# Mutating a minibinder against an iron-sulfur cluster assembly protein

The target is a bacterial iron-sulfur cluster assembly accessory protein. Its binding site spans several strands, their adjoining loops and one side of a helix, and its partner here is a 72-residue minibinder.

Target sequence: MINITDRAIEEFKRILAENNKEGSGIRIFFAGSSCCGGSYRLGIVEEGETEDKVIEKDGLKIFIDPSLYEDLSEATIDYDEGFFIETK

Starting binder sequence: SNTRYYPVSIDGELYWIEAELAPDGKSYYWYAYDEKGNELDLSMEAPATISRMKLLLIFIKKLRKFVRKLKQ

On the target, the site includes strand residues S39 to I44 and F83 to E86, helix residues I15 and N19, and loop residues S34 to C36 and D80 to G82.

All structures are computer models, and the effects on binding are predicted from them rather than measured. Each mutant is compared with the parent sequence, the best design so far, and its mutations are carried forward only if it improves on that parent.

## 1. L14Y and L42V

Binder L14, on the second strand, rests against target I15, N19 and I44, while binder L42 lies in a loop with no lasting target contact. What happens when they become tyrosine and valine?

The mutant is a better predicted binder and becomes the parent sequence. Y14 keeps target I15 and N19, leaves I44 and hydrogen-bonds to target E18. Among other shifts, binder E20 and P23 reach target S34 and C36. The added contacts may help, but this mutant alone cannot tell us which mutation matters.

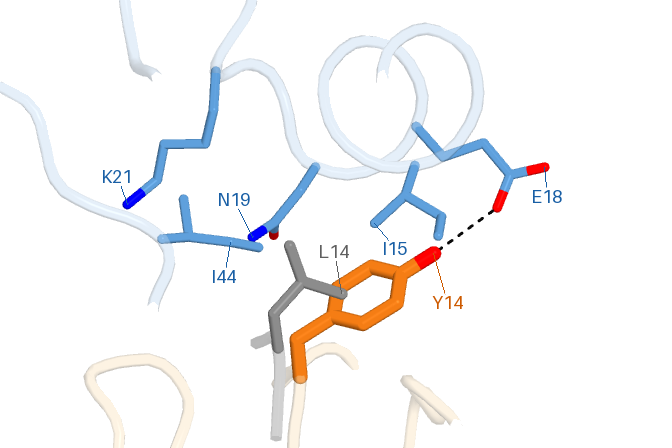
L14Y, with the old side chain in gray, the new one in orange, and target I15, E18, N19, K21 and I44 in blue. Only one of the repeated predictions is pictured each time, with dashes for its possible hydrogen bonds; the text counts only contacts that most of the models share.

## 2. Y5I and M53N

Binder Y5, on the first strand, nestles among target Y40, L42 and F83, hydrogen-bonds to the Y40 backbone and pairs its own backbone with F83. Helix residue M53 leans on target E81. How do isoleucine and asparagine fare in their places?

Together they are predicted to weaken binding. N53 hydrogen-bonds to target E81, but I5 retains only the L42 contact and the backbone pairing, and binder R52 loses its salt bridge to E81. Isoleucine is probably too short to replace the ring, though either mutation could contribute.

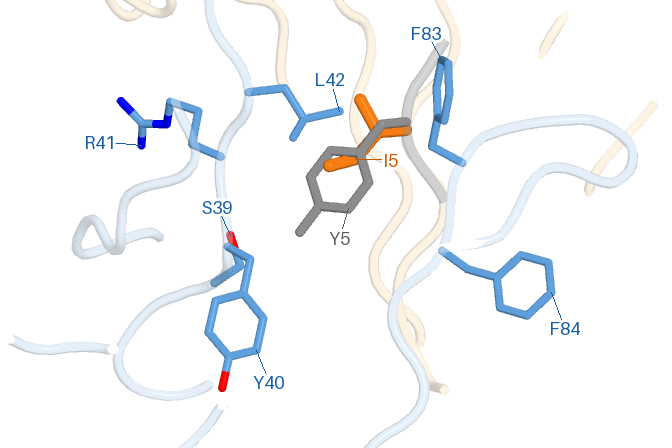
Y5I beside target Y40, L42 and F83.

## 3. Y5K

What if binder Y5 alone changes, presenting lysine to target Y40, L42 and F83?

This is a far poorer predicted binder. K5 preserves the hydrogen bonds to the target backbone and still touches L42, but no longer packs against Y40 or F83. Hydrogen bonding alone seems insufficient: a flexible, charged chain is likely a poor substitute for a flat ring among aromatic neighbors.

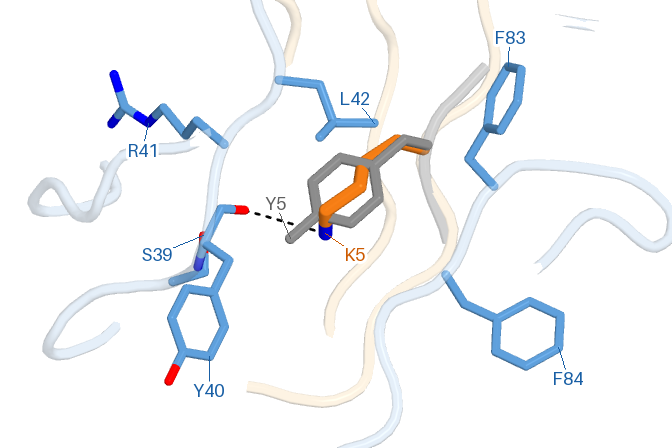
Y5K with target Y40, L42 and F83.

## 4. S1N and M53V

The binder's terminal S1 touches target F84 and hydrogen-bonds with I85 and E86, while M53 lies against target E81. What follows from a larger residue at the first position and a shorter one at the second?

The pair is predicted to weaken binding greatly. N1 keeps only the bond to the target I85 backbone, and V53 scarcely reaches E81. Serine may fit the end of the target strand more neatly, and valine lacks methionine's length, but their effects cannot be separated here.

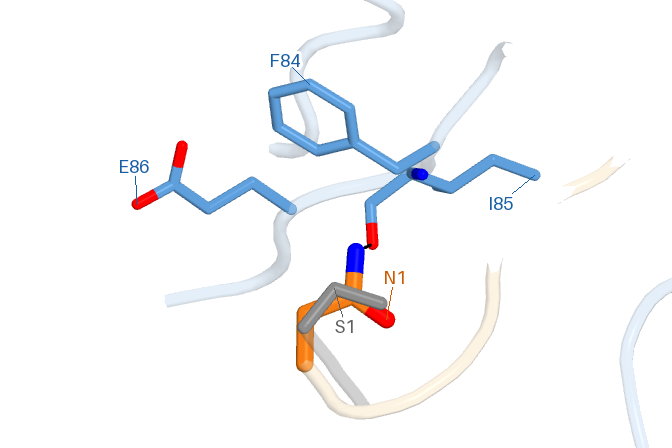
S1N near target F84, I85 and E86.

## 5. Y6M and A22Q

On the binder's first strand, Y6 covers target E81 and G82 and hydrogen-bonds to the E81 backbone. Loop residue A22 has no regular target partner. What do methionine and glutamine do here?

They yield a poorer predicted binder. M6 only grazes the target loop, Q22 finds no partner, and binder E20 and P23 lose their links to target S34 and C36. A plausible cost is the loss of tyrosine's ring and hydroxyl, which suit the exposed backbone around a glycine, although A22Q may also matter.

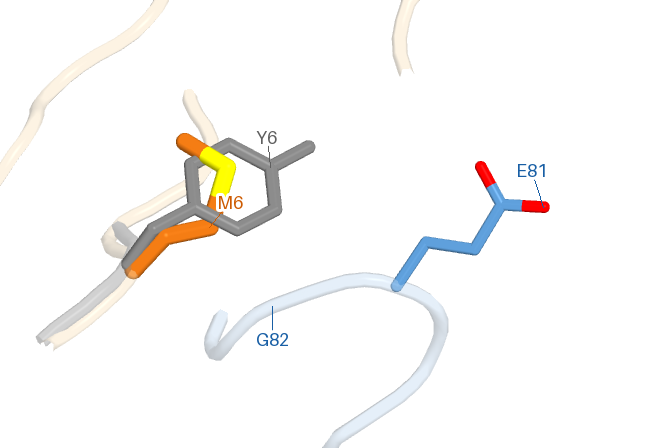
Y6M next to target E81 and G82.

## 6. Y5M and E39K

Binder Y5 fits against target Y40, L42 and F83, and loop residue E39 just brushes target R41. How does the design respond to methionine and lysine at these positions?

Binding is predicted to weaken sharply. M5 contacts target R41, L42 and F83 but gives up Y40, including the hydrogen bond. K39 makes no lasting contact, and binder G37 loses its backbone bond to R41. Both the missing ring and a new positive charge near the target arginine could be responsible.

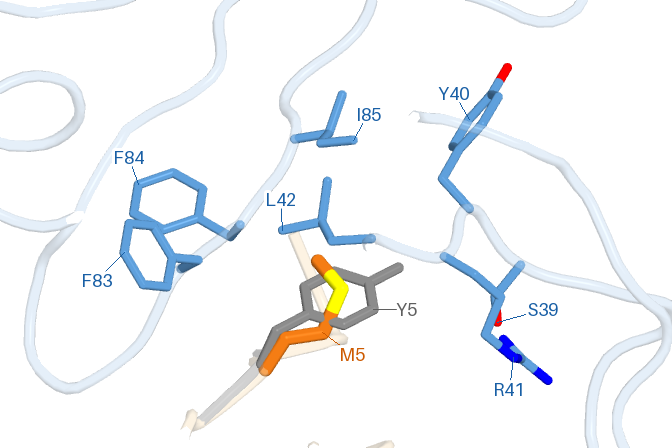
Y5M among target Y40, R41, L42 and F83.

## 7. E20F and M53H

Binder E20, on the second strand, hydrogen-bonds to target S34 and touches C35, while M53 meets target E81. What comes of putting a ring at each position?

Predicted binding is essentially unchanged, so the parent sequence stays. F20 settles against target C36, H53 hydrogen-bonds to E81, and binder E18 loses its bond to target S39. The gains and losses may simply balance.

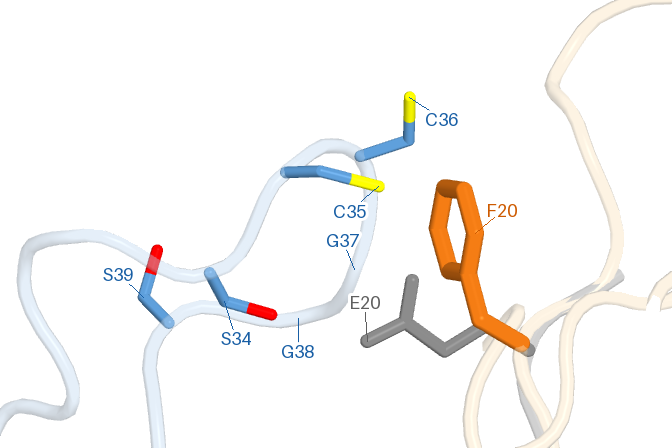
E20F alongside target residues S34 to S39.

## 8. R52Y

From the binder's helix, R52 forms a salt bridge with target E81. How does tyrosine compare?

The mutation makes a much poorer predicted binder. Y52 touches target E81 and hydrogen-bonds to its backbone, but the salt bridge is gone, and binder Y6 loses its own bond to that backbone and its contact with G82. This suggests that charge pairing matters here, and that the new tyrosine competes with Y6.

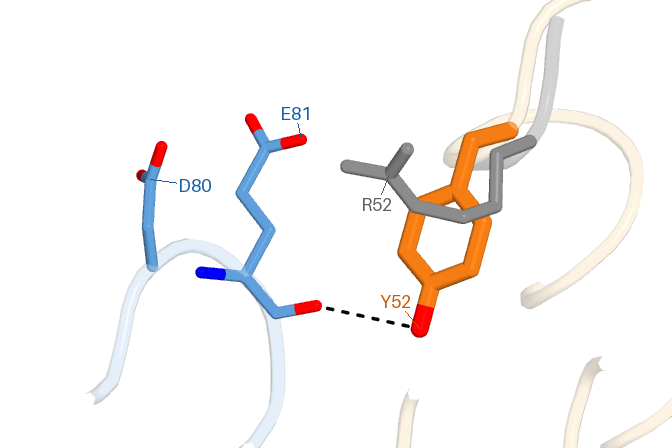
R52Y beside target D80 and E81.

## 9. P7Y

Binder P7, on the first strand, sits against target I15 and F83. What does the much larger tyrosine do?

It leaves predicted binding about where it was and is not kept. Y7 touches target I15 and I44 and hydrogen-bonds to N19. Binder W16 picks up I15 and F83, while Y14 loses I15. Neighboring side chains appear to redistribute the same hydrophobic surface with little net gain.

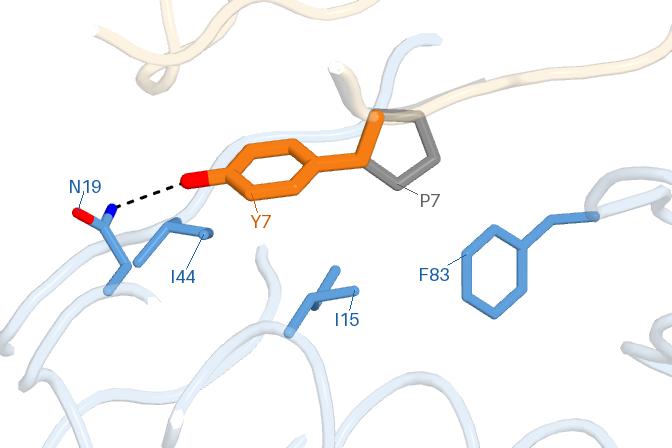
P7Y with target I15, N19, I44 and F83.

## 10. R4E and Y33H

Binder R4, on the first strand, hydrogen-bonds to the target D80 backbone and lies across G82 and F84. Y33, on the third strand, rests on target R41. What is the effect of glutamate and histidine?

The result is a poorer predicted binder. H33 keeps target R41 and adds a hydrogen bond, but E4 only skims F83 and F84, and binder Y6 loses its bond to E81. Glutamate cannot donate arginine's hydrogen bond and may be repelled by the acidic target loop, though its effect is not isolated.

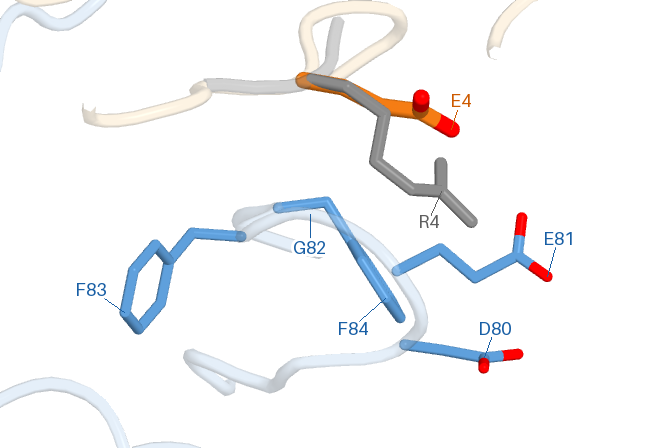
R4E near target residues D80 to F84.

## 11. W16D and P23I

Binder W16, on the second strand, contacts target L42 and I44 and hydrogen-bonds to the L42 backbone. Loop residue P23 touches target C36. What happens with aspartate and isoleucine?

These mutations are predicted to weaken binding. D16 keeps its links to target L42 and gains a salt bridge with R41, but leaves I44, and I23 has no stable contact. The binder shifts on the target, and Y5 loses its bond to target Y40. Tryptophan's bulk, proline's rigidity or both may help set the binder's position.

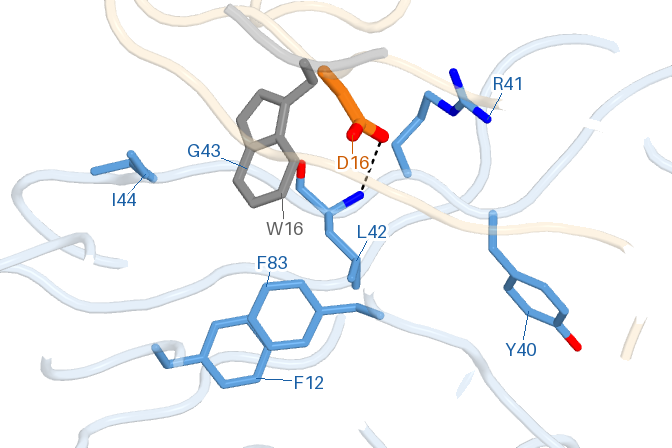
W16D beside target R41, L42, G43 and I44.

## 12. M53L

Binder M53 lies against target E81. Does exchanging it for leucine, another hydrophobic residue, make a difference?

It does: the mutant is a poorer predicted binder. L53 has no sustained target contact, and the other contacts hold. Methionine's long, unbranched chain probably reaches the glutamate where leucine cannot.

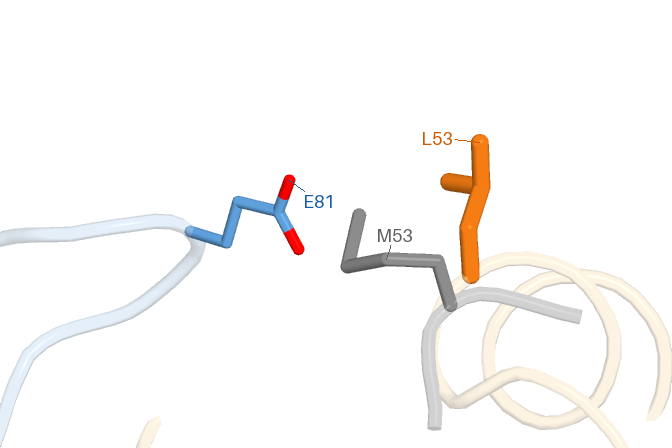
M53L and target E81.

## 13. Y29E and K36H

On the binder's third strand, Y29 touches target C35, and loop residue K36 lightly brushes target F29, G43 and I44. How do glutamate and histidine perform?

The combination is predicted to weaken binding. E29 loses target C35, and H36 grazes only F29. Binder E35 also loses its salt bridge with target K21, and W16 its contact with I44. The cost could come from removing the aromatic ring, disturbing the binder loop, or both.

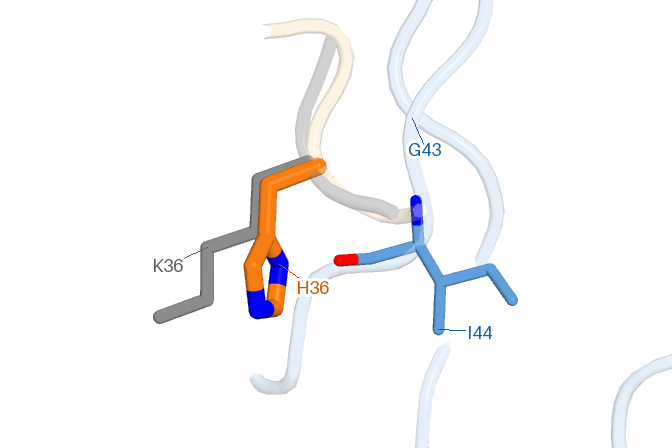
K36H near target G43 and I44.

## 14. K36N

Binder K36 makes only glancing contact with target F29, G43 and I44. What if it alone changes, this time to asparagine?

A poorer predicted binder results. N36 skims the same residues, and binder Y33 even gains a hydrogen bond to target R41. The contacts do not explain this outcome.

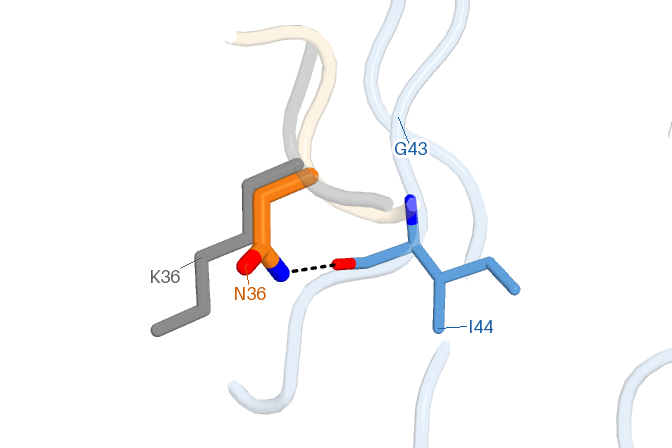
K36N near target G43 and I44.

## 15. E20D

Binder E20 reaches target S34 and C35. What happens when aspartate keeps the charge but shortens the side chain?

Predicted binding hardly moves, and the parent sequence is retained. D20 loses both contacts, and binder E18 loses its bond to target S39. Together with mutant 7, this suggests that these interactions contribute little.

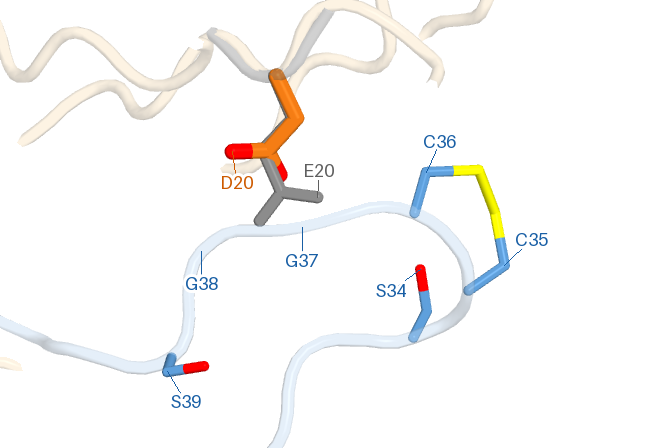
E20D alongside target residues S34 to S39.

## 16. Y14L

Binder Y14 touches target I15 and N19 and hydrogen-bonds to target E18. What does restoring leucine do while binder V42 stays?

The reversal is predicted to strengthen binding, and this mutant becomes the parent sequence. L14 contacts only target N19, and binder E20 and E35 lose hydrogen bonds to target S34 and N19, so the contacts offer no clear reason. The comparison does imply that mutant 1 improved because of L42V and despite L14Y.

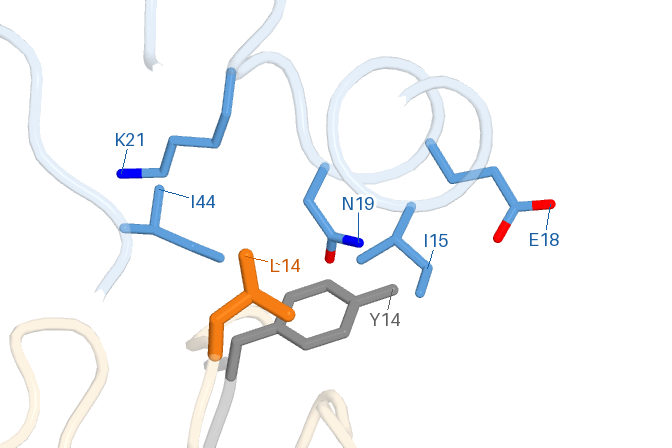
Y14L with target I15, E18, N19, K21 and I44.

## 17. Y5F and Y33A

Binder Y5 hydrogen-bonds to the target Y40 backbone amid Y40, L42 and F83, and Y33 rests on target R41. What follows from removing the hydroxyl of one and the ring of the other?

The mutant is a poorer predicted binder. F5 keeps the packing and adds target R41, but cannot make the bond to Y40. A33 loses R41, as does the backbone of binder G37. New salt bridges from binder E18 and E39 to R41 apparently do not compensate, and either mutation may account for the decline.

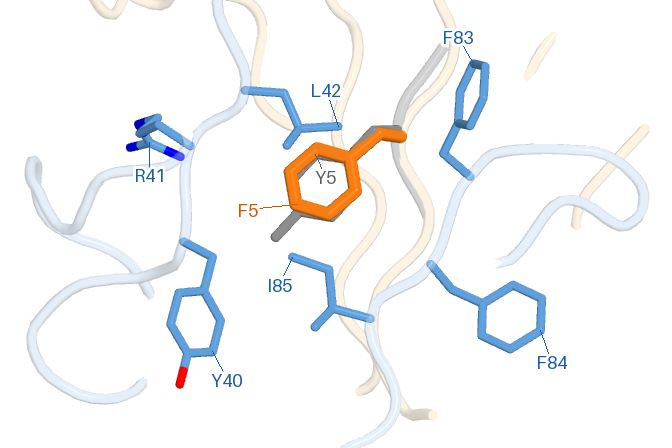
Y5F among target Y40, R41, L42 and F83.

## What this target wants from a binder

The best design is mutant 16: SNTRYYPVSIDGELYWIEAELAPDGKSYYWYAYDEKGNELDVSMEAPATISRMKLLLIFIKKLRKFVRKLKQ

It is a far better predicted binder than the starting design, with a confidently modelled interface, yet differs only by L42V. That binder loop position has no persistent target contact, so the benefit is presumably indirect, perhaps through the loop's shape.

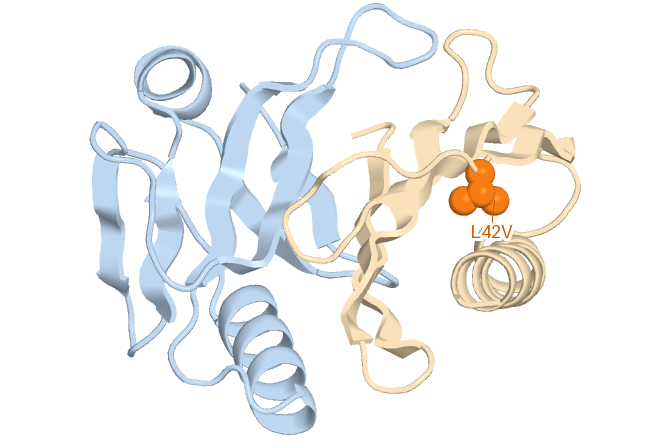
The final complex, with the target in pale blue, the binder in pale orange and the L42V side chain as orange spheres.

The predictions favor a first binder strand that pairs with the backbone of target F83 and carries tyrosine at position 5, offering both a ring for target Y40, L42 and F83 and a hydroxyl for the Y40 backbone. Around the acidic target loop at D80 and E81, they favor positive charge at binder R4 and R52, tyrosine at 6 and methionine's reach at 53. Single mutations support Y5, R52 and M53 most directly.

Paired mutations, which also supply the evidence for R4 and Y6, point more tentatively to a small polar residue at binder position 1, tryptophan at 16 against target L42 to I44, and aromatic rings at 29 and 33. Binder L14, K36 and V42 are preferred for reasons the contacts leave open, while positions 7 and 20 tolerate the replacements tried.

The predictions argue against removing the ring at binder position 5, giving up the charge at 52, shortening 53 or bringing negative charge toward the acidic loop. An extra hydrogen bond or salt bridge is no guarantee of stronger predicted binding, especially when it comes at the expense of packing.